A nanobody against a Bacteroidota VOC family protein

The target is a VOC family protein from Bacteroidota, possibly one domain of it, and the binder is a 115-residue nanobody.

Target sequence: MKLRVARHTTDLGKIKAFYIDILGFELLGSFEAHDGYDGIFIGLPGKDWHLEFTVSADAPVHKPDEDDLLVLYPDGIGEYDDLIGRSSKANVPEVVAKNPYWQTNGRIFADPDGFGVCIVKPV

Starting nanobody: QVQLQESGGGLVQAGGSLRLSCAASGSIGGDGFVTWYRQAPGKQREWVATMTVDGKTFYASSVEGRFTLSRDNAKNTVYLQMNSLKPEDTAVYYCNLDNYPGDYWGQGTQVTVSS

Folding the sequences together gives this model.
């Protein structure tokens, strides 16, 4: 089974800046004017998952909660340090974990739509 | 509706070459990405290579430097050039297209590398 996580957004450029330029994802696919939607697919080559972001004439209605997370598990401490370094250098908003489980094993950054992305420190 | 057809598999001696083709019945490359996977008997399916919508190519470490992706948009076809083949490359090779809204798979083509 393959997973696609689709979300509505207002600004594909801000999404690319966060997920591609900062988190190091690849632009896998893109489309324009498909039944009134423009969109992108982003992720990592060879993974069984990717993200889809779309824009349309209607604005999204987002109500993210501090427990609404994408959780990323870097392959090693080098990748972790690189992700943390790029996120901090770009002044990405960091949020405090609501669930205590995440307070000691990772750091959470807000994406352009206010959703948390947790980067887990490898052991 | 997109249909994918792999071809170009066969039996080859170690050190030889094959070119696999993935032909689409519709547009293959306008808005999606193409991935090759392979599966040997009794093994998990493994990632081989991906071509993104903008033509960037990515390879698994086991095939990097030996395998090359290319695309012919006029023929709606993606190619996997496989050089310096090893017995470990023996598998059924599958082509996958991810686009909006689809996830399409071919039937697979057998590649057998003899020592």
């Amino acid at each position: 089974m393959k997973l696609r996580v689709a979300r509505h957004t207002t600004d594909l450029g801000k999404i690319k800046a966060f997920y591609i330029d900062i988190l190091g994802f690849e632009l896998l696919g893109s489309f324009e004017a498909h039944d009134g939607y423009d969109g992108i697919f982003i992720g990592l080559p060879g993974k069984d998952w990717h993200l889809e972001f779309t824009v349309s004439a209607d604005a999204p209605v987002h109500k993210p909660d501090e427990d609404d997370l994408l959780v990323l598990y870097p392959d090693g401490i080098g990748e972790y340090d690189d992700l943390i370094g790029r996120s901090s250098k770009a002044n990405v908003p960091e949020v405090v974990a609501k669930n205590p489980y995440w307070q000691t094993n990772g750091r959470i950054f807000a994406d352009p739509d206010g959703f948390g992305v947790c980067i887990v420190k490898p052991v | 509706q997109v249909q994918l057809q792999e071809s170009g598999g066969g039996l080859v001696q170690a050190g030889g070459s094959l070119r696999l083709s993935c032909a689409a019945s519709g547009s293959i490359g306008g808005d999606g990405f193409v991935t090759w996977y392979r599966q040997a008997p009794g093994k998990q399916r493994e990632w081989v290579a991906t071509m993104t919508v903008d033509g960037k190519t990515f390879y698994a470490s086991s095939v990097e430097g030996r395998f090359t992706l290319s695309r012919d948009n006029a023929k709606n076809t993606v190619y996997l050039q496989m050089n310096s083949l090893k017995p470990e490359d023996t598998a059924v090779y599958y082509c996958n297209l991810d686009n909006y809204p689809g996830d399409y798979w071919g039937q697979g083509t057998q590649v057998t590398v003899s020592s």

The target's site includes strand residues Arg4, Glu26 through Phe31, Phe41, His50 and Glu52, and loop residues Lys2, His34, Pro45, Gly46 and Asp48. Numbering is sequential along each chain, not by an antibody scheme. All structures and binding effects here come from prediction, not laboratory measurement. Each candidate makes one mutation in the incumbent, the best nanobody so far.

1. The first candidate changes Lys56 to Arg in CDR2, where lysine forms a salt bridge with target Glu26. It is predicted to bind about as strongly as the incumbent, which stays. Arginine keeps the bridge, so either positive side chain seems to serve.

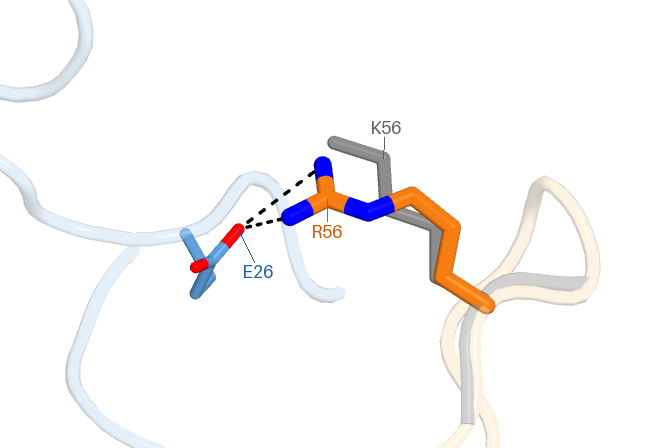
Lys56 to Arg near target Glu26, with the old side chain gray, the new one orange and target residues blue. Throughout, dashed lines are the polar contacts of just the one model drawn; the text goes by what most predictions agree on, which may be fewer bonds.

2. Thr52 to Leu replaces a CDR2 residue resting against target Leu28. The mutation renders the binder less sticky in the model and is dropped. Leucine still touches Leu28 but adds no partner, and its bulk may fit less comfortably.

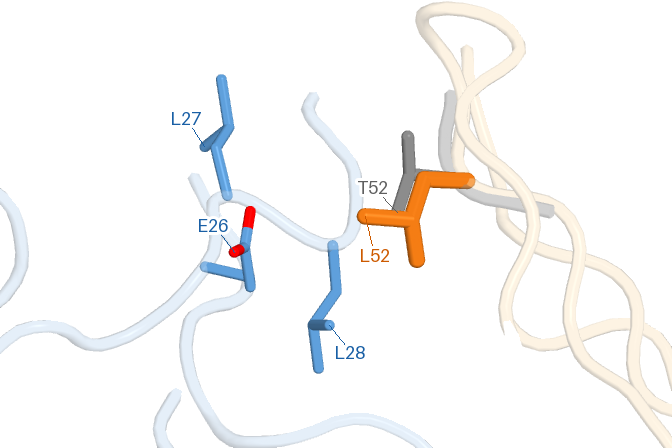
Thr52 to Leu, with target Glu26, Leu27 and Leu28.

3. Consider Phe33 to Leu in CDR1, where the ring lies against target Leu28, Phe41 and His50. This hurts predicted binding badly, and the model finds no reliable placement for the binder. Leucine is hydrophobic too, but probably cannot replace the ring's broad, flat surface.

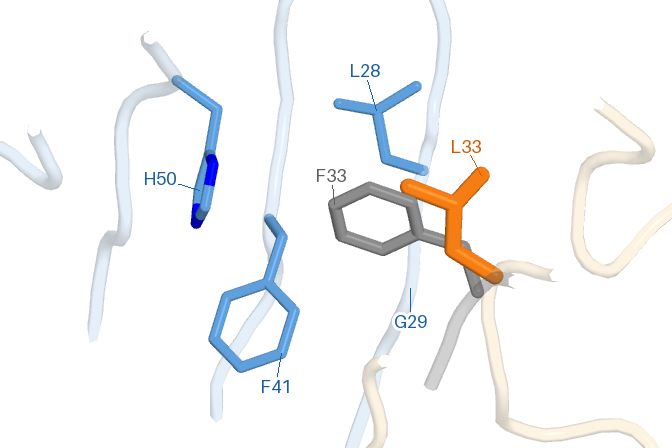
Phe33 to Leu, with target Leu28, Gly29, Phe41 and His50.

4. Asp103 to Asn alters a CDR3 residue that is salt-bridged to target Lys2. It seems to help predicted binding, and the candidate becomes the incumbent. Asparagine only grazes Lys2. Binder Asp98 now touches target His50 but loses its packing against Lys2 and its bridge to Arg4, while binder Tyr100 leaves target Glu52. These contacts do not explain the gain.

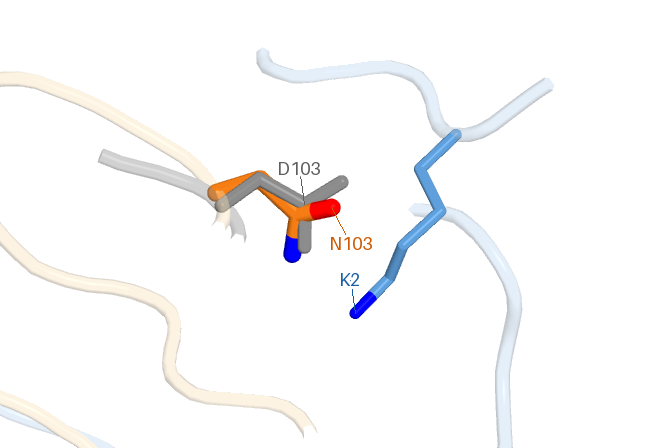
Asp103 to Asn, with target Lys2.

5. Thr52 to Asp revisits the neighbor of target Leu28. The variant underperforms the incumbent in predicted binding. Aspartate keeps that contact but puts a negative charge near target Glu26, and repulsion may outweigh binder Tyr100's renewed contact with target Glu52. Taken with the leucine result, this suggests a preference for something small and neutral.

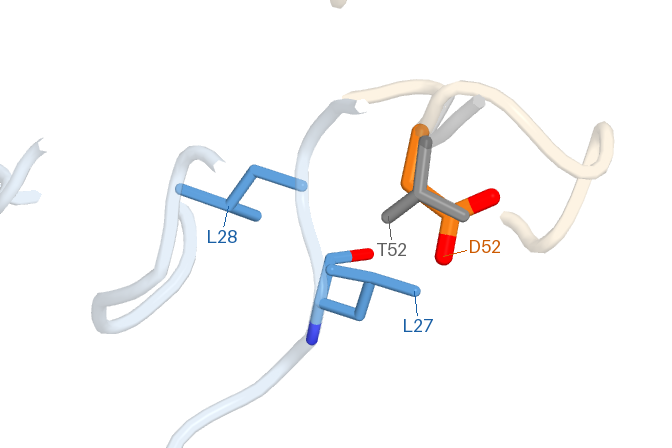
Thr52 to Asp, with target Leu27 and Leu28.

6. Next is Val53 to Pro in CDR2. Valine touches target Leu28 and Gly29, and its backbone hydrogen-bonds to that of Leu28. This candidate is predicted to bind far more weakly, with no dependable docking position. Proline lacks an amide hydrogen and restricts the backbone, either of which could spoil the pairing.

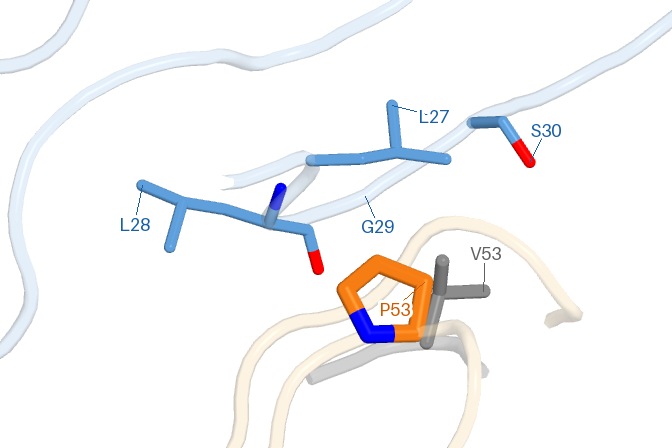
Val53 to Pro, overlaid on the earlier design's pose, with target Leu27, Leu28, Gly29 and Ser30.

7. Gly30 to Leu adds a side chain where CDR1 just brushes target Ser30. The modelled binder becomes less sticky. Leucine finds no lasting partner, binder Asp31 loses its backbone bond to target Ser30 and its contact with Phe31, and binder Val53 stops packing against target Leu28. The loop may need glycine's flexibility.

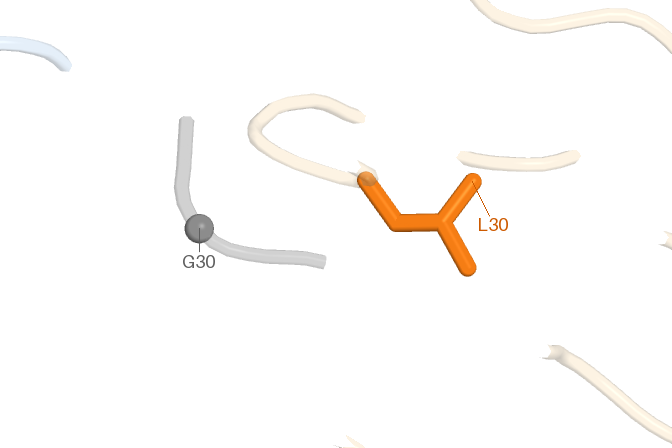
Gly30 to Leu, with the old binder overlaid on the new pose and no target residue close enough to draw.

8. Now take Tyr100 to Pro in CDR3. Tyrosine lies against target Phe31 and His34 and bonds to Arg4 through its backbone. Predicted binding hardly changes, so tyrosine stays. Proline keeps these contacts and adds target Phe41, although binder Asp31 loses its backbone bond to target Ser30. The aromatic ring appears dispensable.

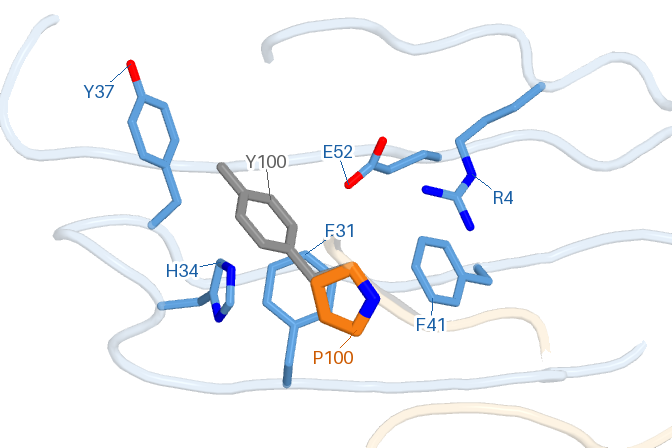
Tyr100 to Pro, with target Arg4, Phe31, His34, Tyr37, Phe41 and Glu52.

9. Gly32 to Phe enlarges a CDR1 residue that lightly touches target Leu28. It appears very damaging to predicted binding. The ring makes no stable target contact, and binder Asp31 and Val53 suffer the same losses as with Gly30 to Leu, though binder Asp98 regains target Arg4. The added bulk probably distorts the loop.

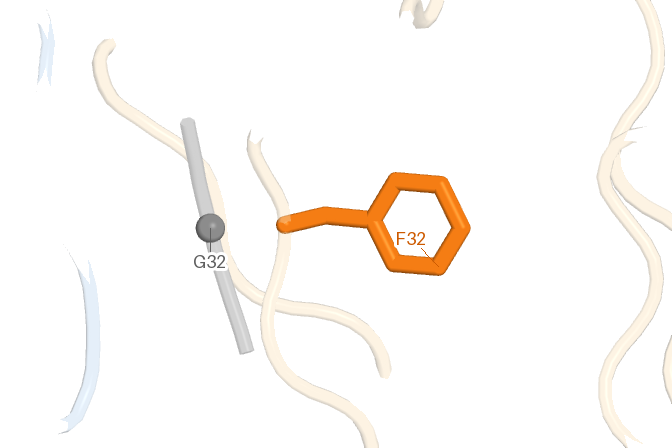
Gly32 to Phe, with no target residue close enough to draw.

10. Phe33 to Tyr adds a hydroxyl to the ring facing target Leu28, Phe41 and His50. The variant outperforms the incumbent in predicted binding and replaces it. Tyrosine keeps the packing and hydrogen-bonds to target Lys2 and His50. Binder Asn96 gives up its bond to Lys2, while binder Asp98 recovers its bridge to target Arg4. Tyrosine probably suits this patch by serving both its nonpolar surface and its polar edge.

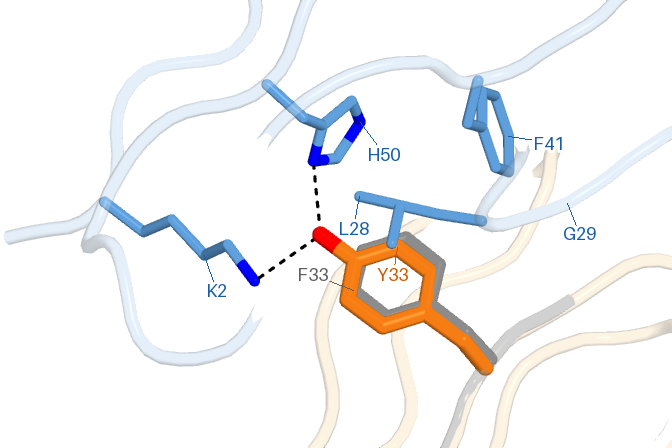
Phe33 to Tyr, with target Lys2, Leu28, Gly29, Phe41 and His50.

11. Asp98 to Tyr changes the CDR3 residue salt-bridged to target Lys2 and Arg4. This candidate is expected to bind more weakly than the incumbent. The ring lies against both residues and target His50. Binder Tyr37, Asn103 and Trp105 gain contacts with Lys2, but binder Tyr33 loses its bond to it. The extra contacts apparently cannot make up for the lost charge pairing and hydrogen bond.

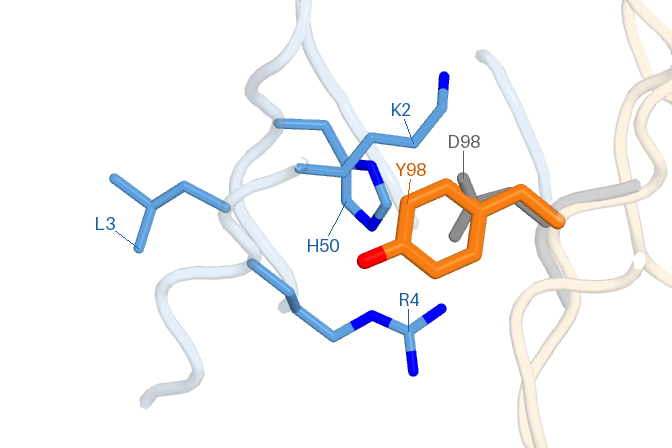
Asp98 to Tyr, with target Lys2, Leu3, Arg4 and His50.

12. Tyr33 to Ala removes the ring that touches target Leu28, Phe41 and His50 and bonds to Lys2 and His50. The modelled binder is far less sticky. Alanine reaches only Leu28, through packing and a backbone bond. The interface shifts: binder Val53 loses its backbone bond to Leu28, and binder Asp54 approaches the like-charged target Glu26. As with leucine here, the missing ring is the likely cause.

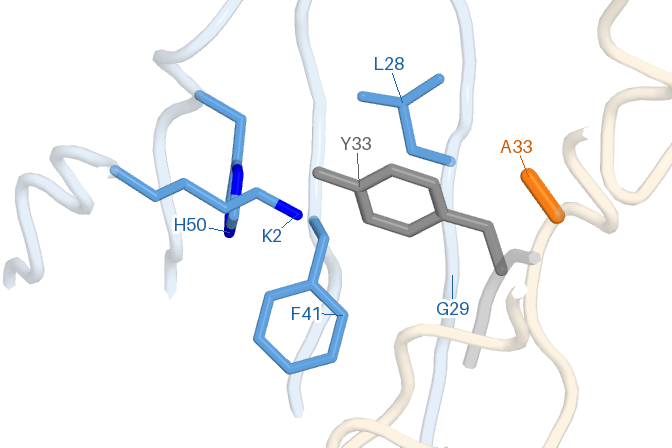
Tyr33 to Ala, with target Lys2, Leu28, Gly29, Phe41 and His50.

13. Turn to Tyr100 to Arg, at the position touching target Phe31 and His34 and backbone-bonded to Arg4. Predicted binding is essentially unchanged, and the incumbent stays. Arginine preserves those contacts and adds hydrogen bonds to His34, including its backbone. Since proline also serves, the shared backbone bond and packing may matter more than side-chain identity.

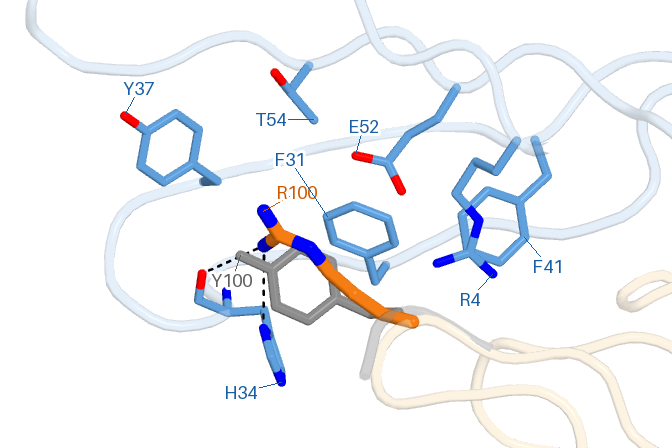
Tyr100 to Arg, with target Arg4, Phe31, His34, Tyr37, Phe41, Glu52 and Thr54.

14. Asp54 to Ala trims a CDR2 residue in only glancing contact with target Leu27. It seems to hurt predicted binding. Alanine has no consistent target partner, but so small a contact change does not explain the loss. Aspartate may help shape the loop.

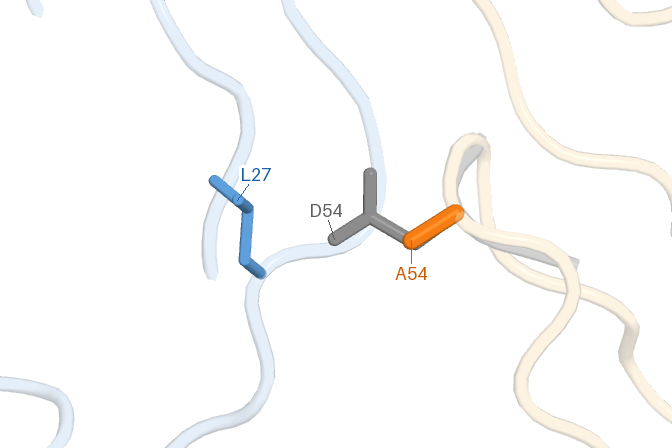
Asp54 to Ala, with target Leu27.

15. Asn103 to Gln lengthens the amide that skims target Lys2. The variant's predicted binding parallels the incumbent's, so asparagine stays. Glutamine's contact is just as faint, suggesting that either neutral amide will do.

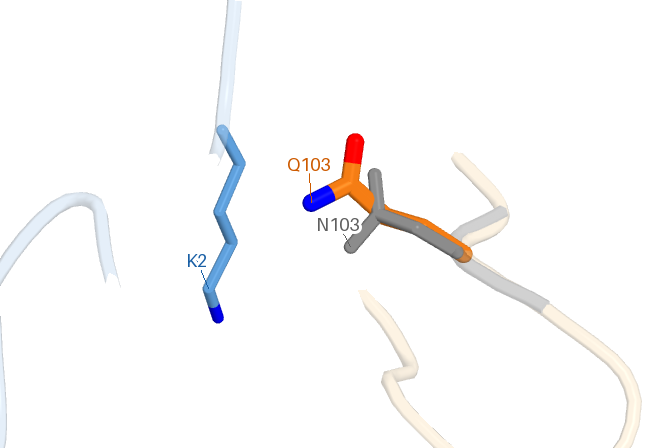
Asn103 to Gln, with target Lys2.

16. Asn96 to Gln extends a CDR3 residue that currently has no persistent target contact. This candidate is predicted to bind about as strongly as the incumbent and is not kept. Glutamine just reaches target Lys2, apparently too lightly to matter.

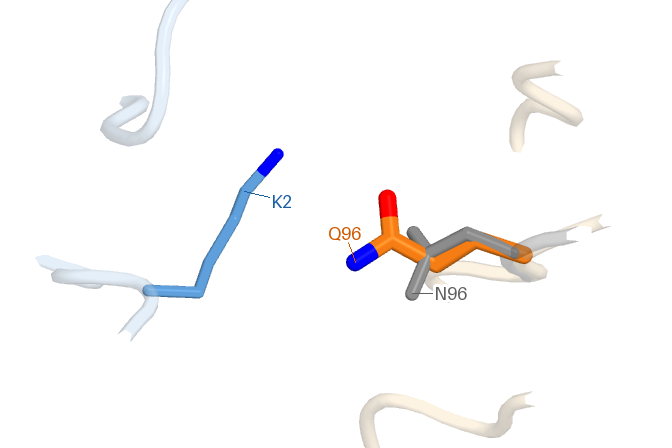
Asn96 to Gln, with target Lys2.

The best design overall is candidate 10, carrying Asp103 to Asn and Phe33 to Tyr. It is predicted to bind far better than the starting nanobody, with moderate confidence in the modelled interface.

Final nanobody: QVQLQESGGGLVQAGGSLRLSCAASGSIGGDGYVTWYRQAPGKQREWVATMTVDGKTFYASSVEGRFTLSRDNAKNTVYLQMNSLKPEDTAVYYCNLDNYPGNYWGQGTQVTVSS

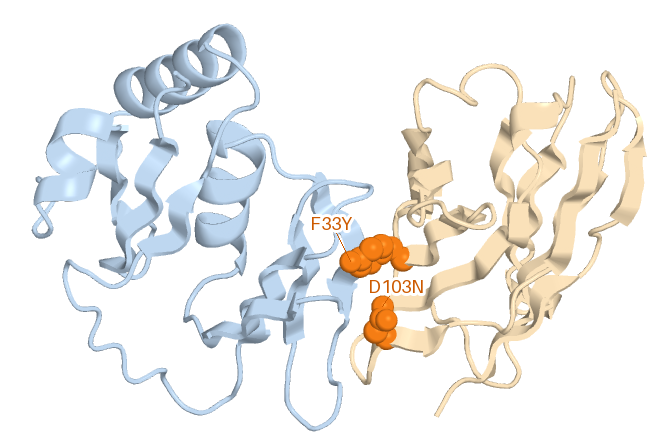
The final complex, with the target pale blue, the binder pale orange and side chains differing from the start as orange spheres.

The predictions favor an aromatic ring at binder position 33, preferably tyrosine, covering target Leu28, Phe41 and His50 while bonding to Lys2 and His50. They favor aspartate at 98 facing target Lys2 and Arg4, a neutral amide at 103, and a positive residue at 56 facing target Glu26. Binder Asp31 and Val53 pair their backbones with target Ser30 and Leu28, and the small, neutral Thr52 rests beside Leu28. Position 100 accepts tyrosine, proline or arginine. Binder Trp47, Thr50 and Phe58 surround target Pro45, though no candidate tests them.

The predictions argue against losing the ring at binder position 33, putting bulky residues at Gly30 or Gly32, placing leucine or aspartate at 52, introducing proline at 53, or trimming Asp54 to alanine. They also caution that extra contacts alone, as with tyrosine at 98, need not make a better design.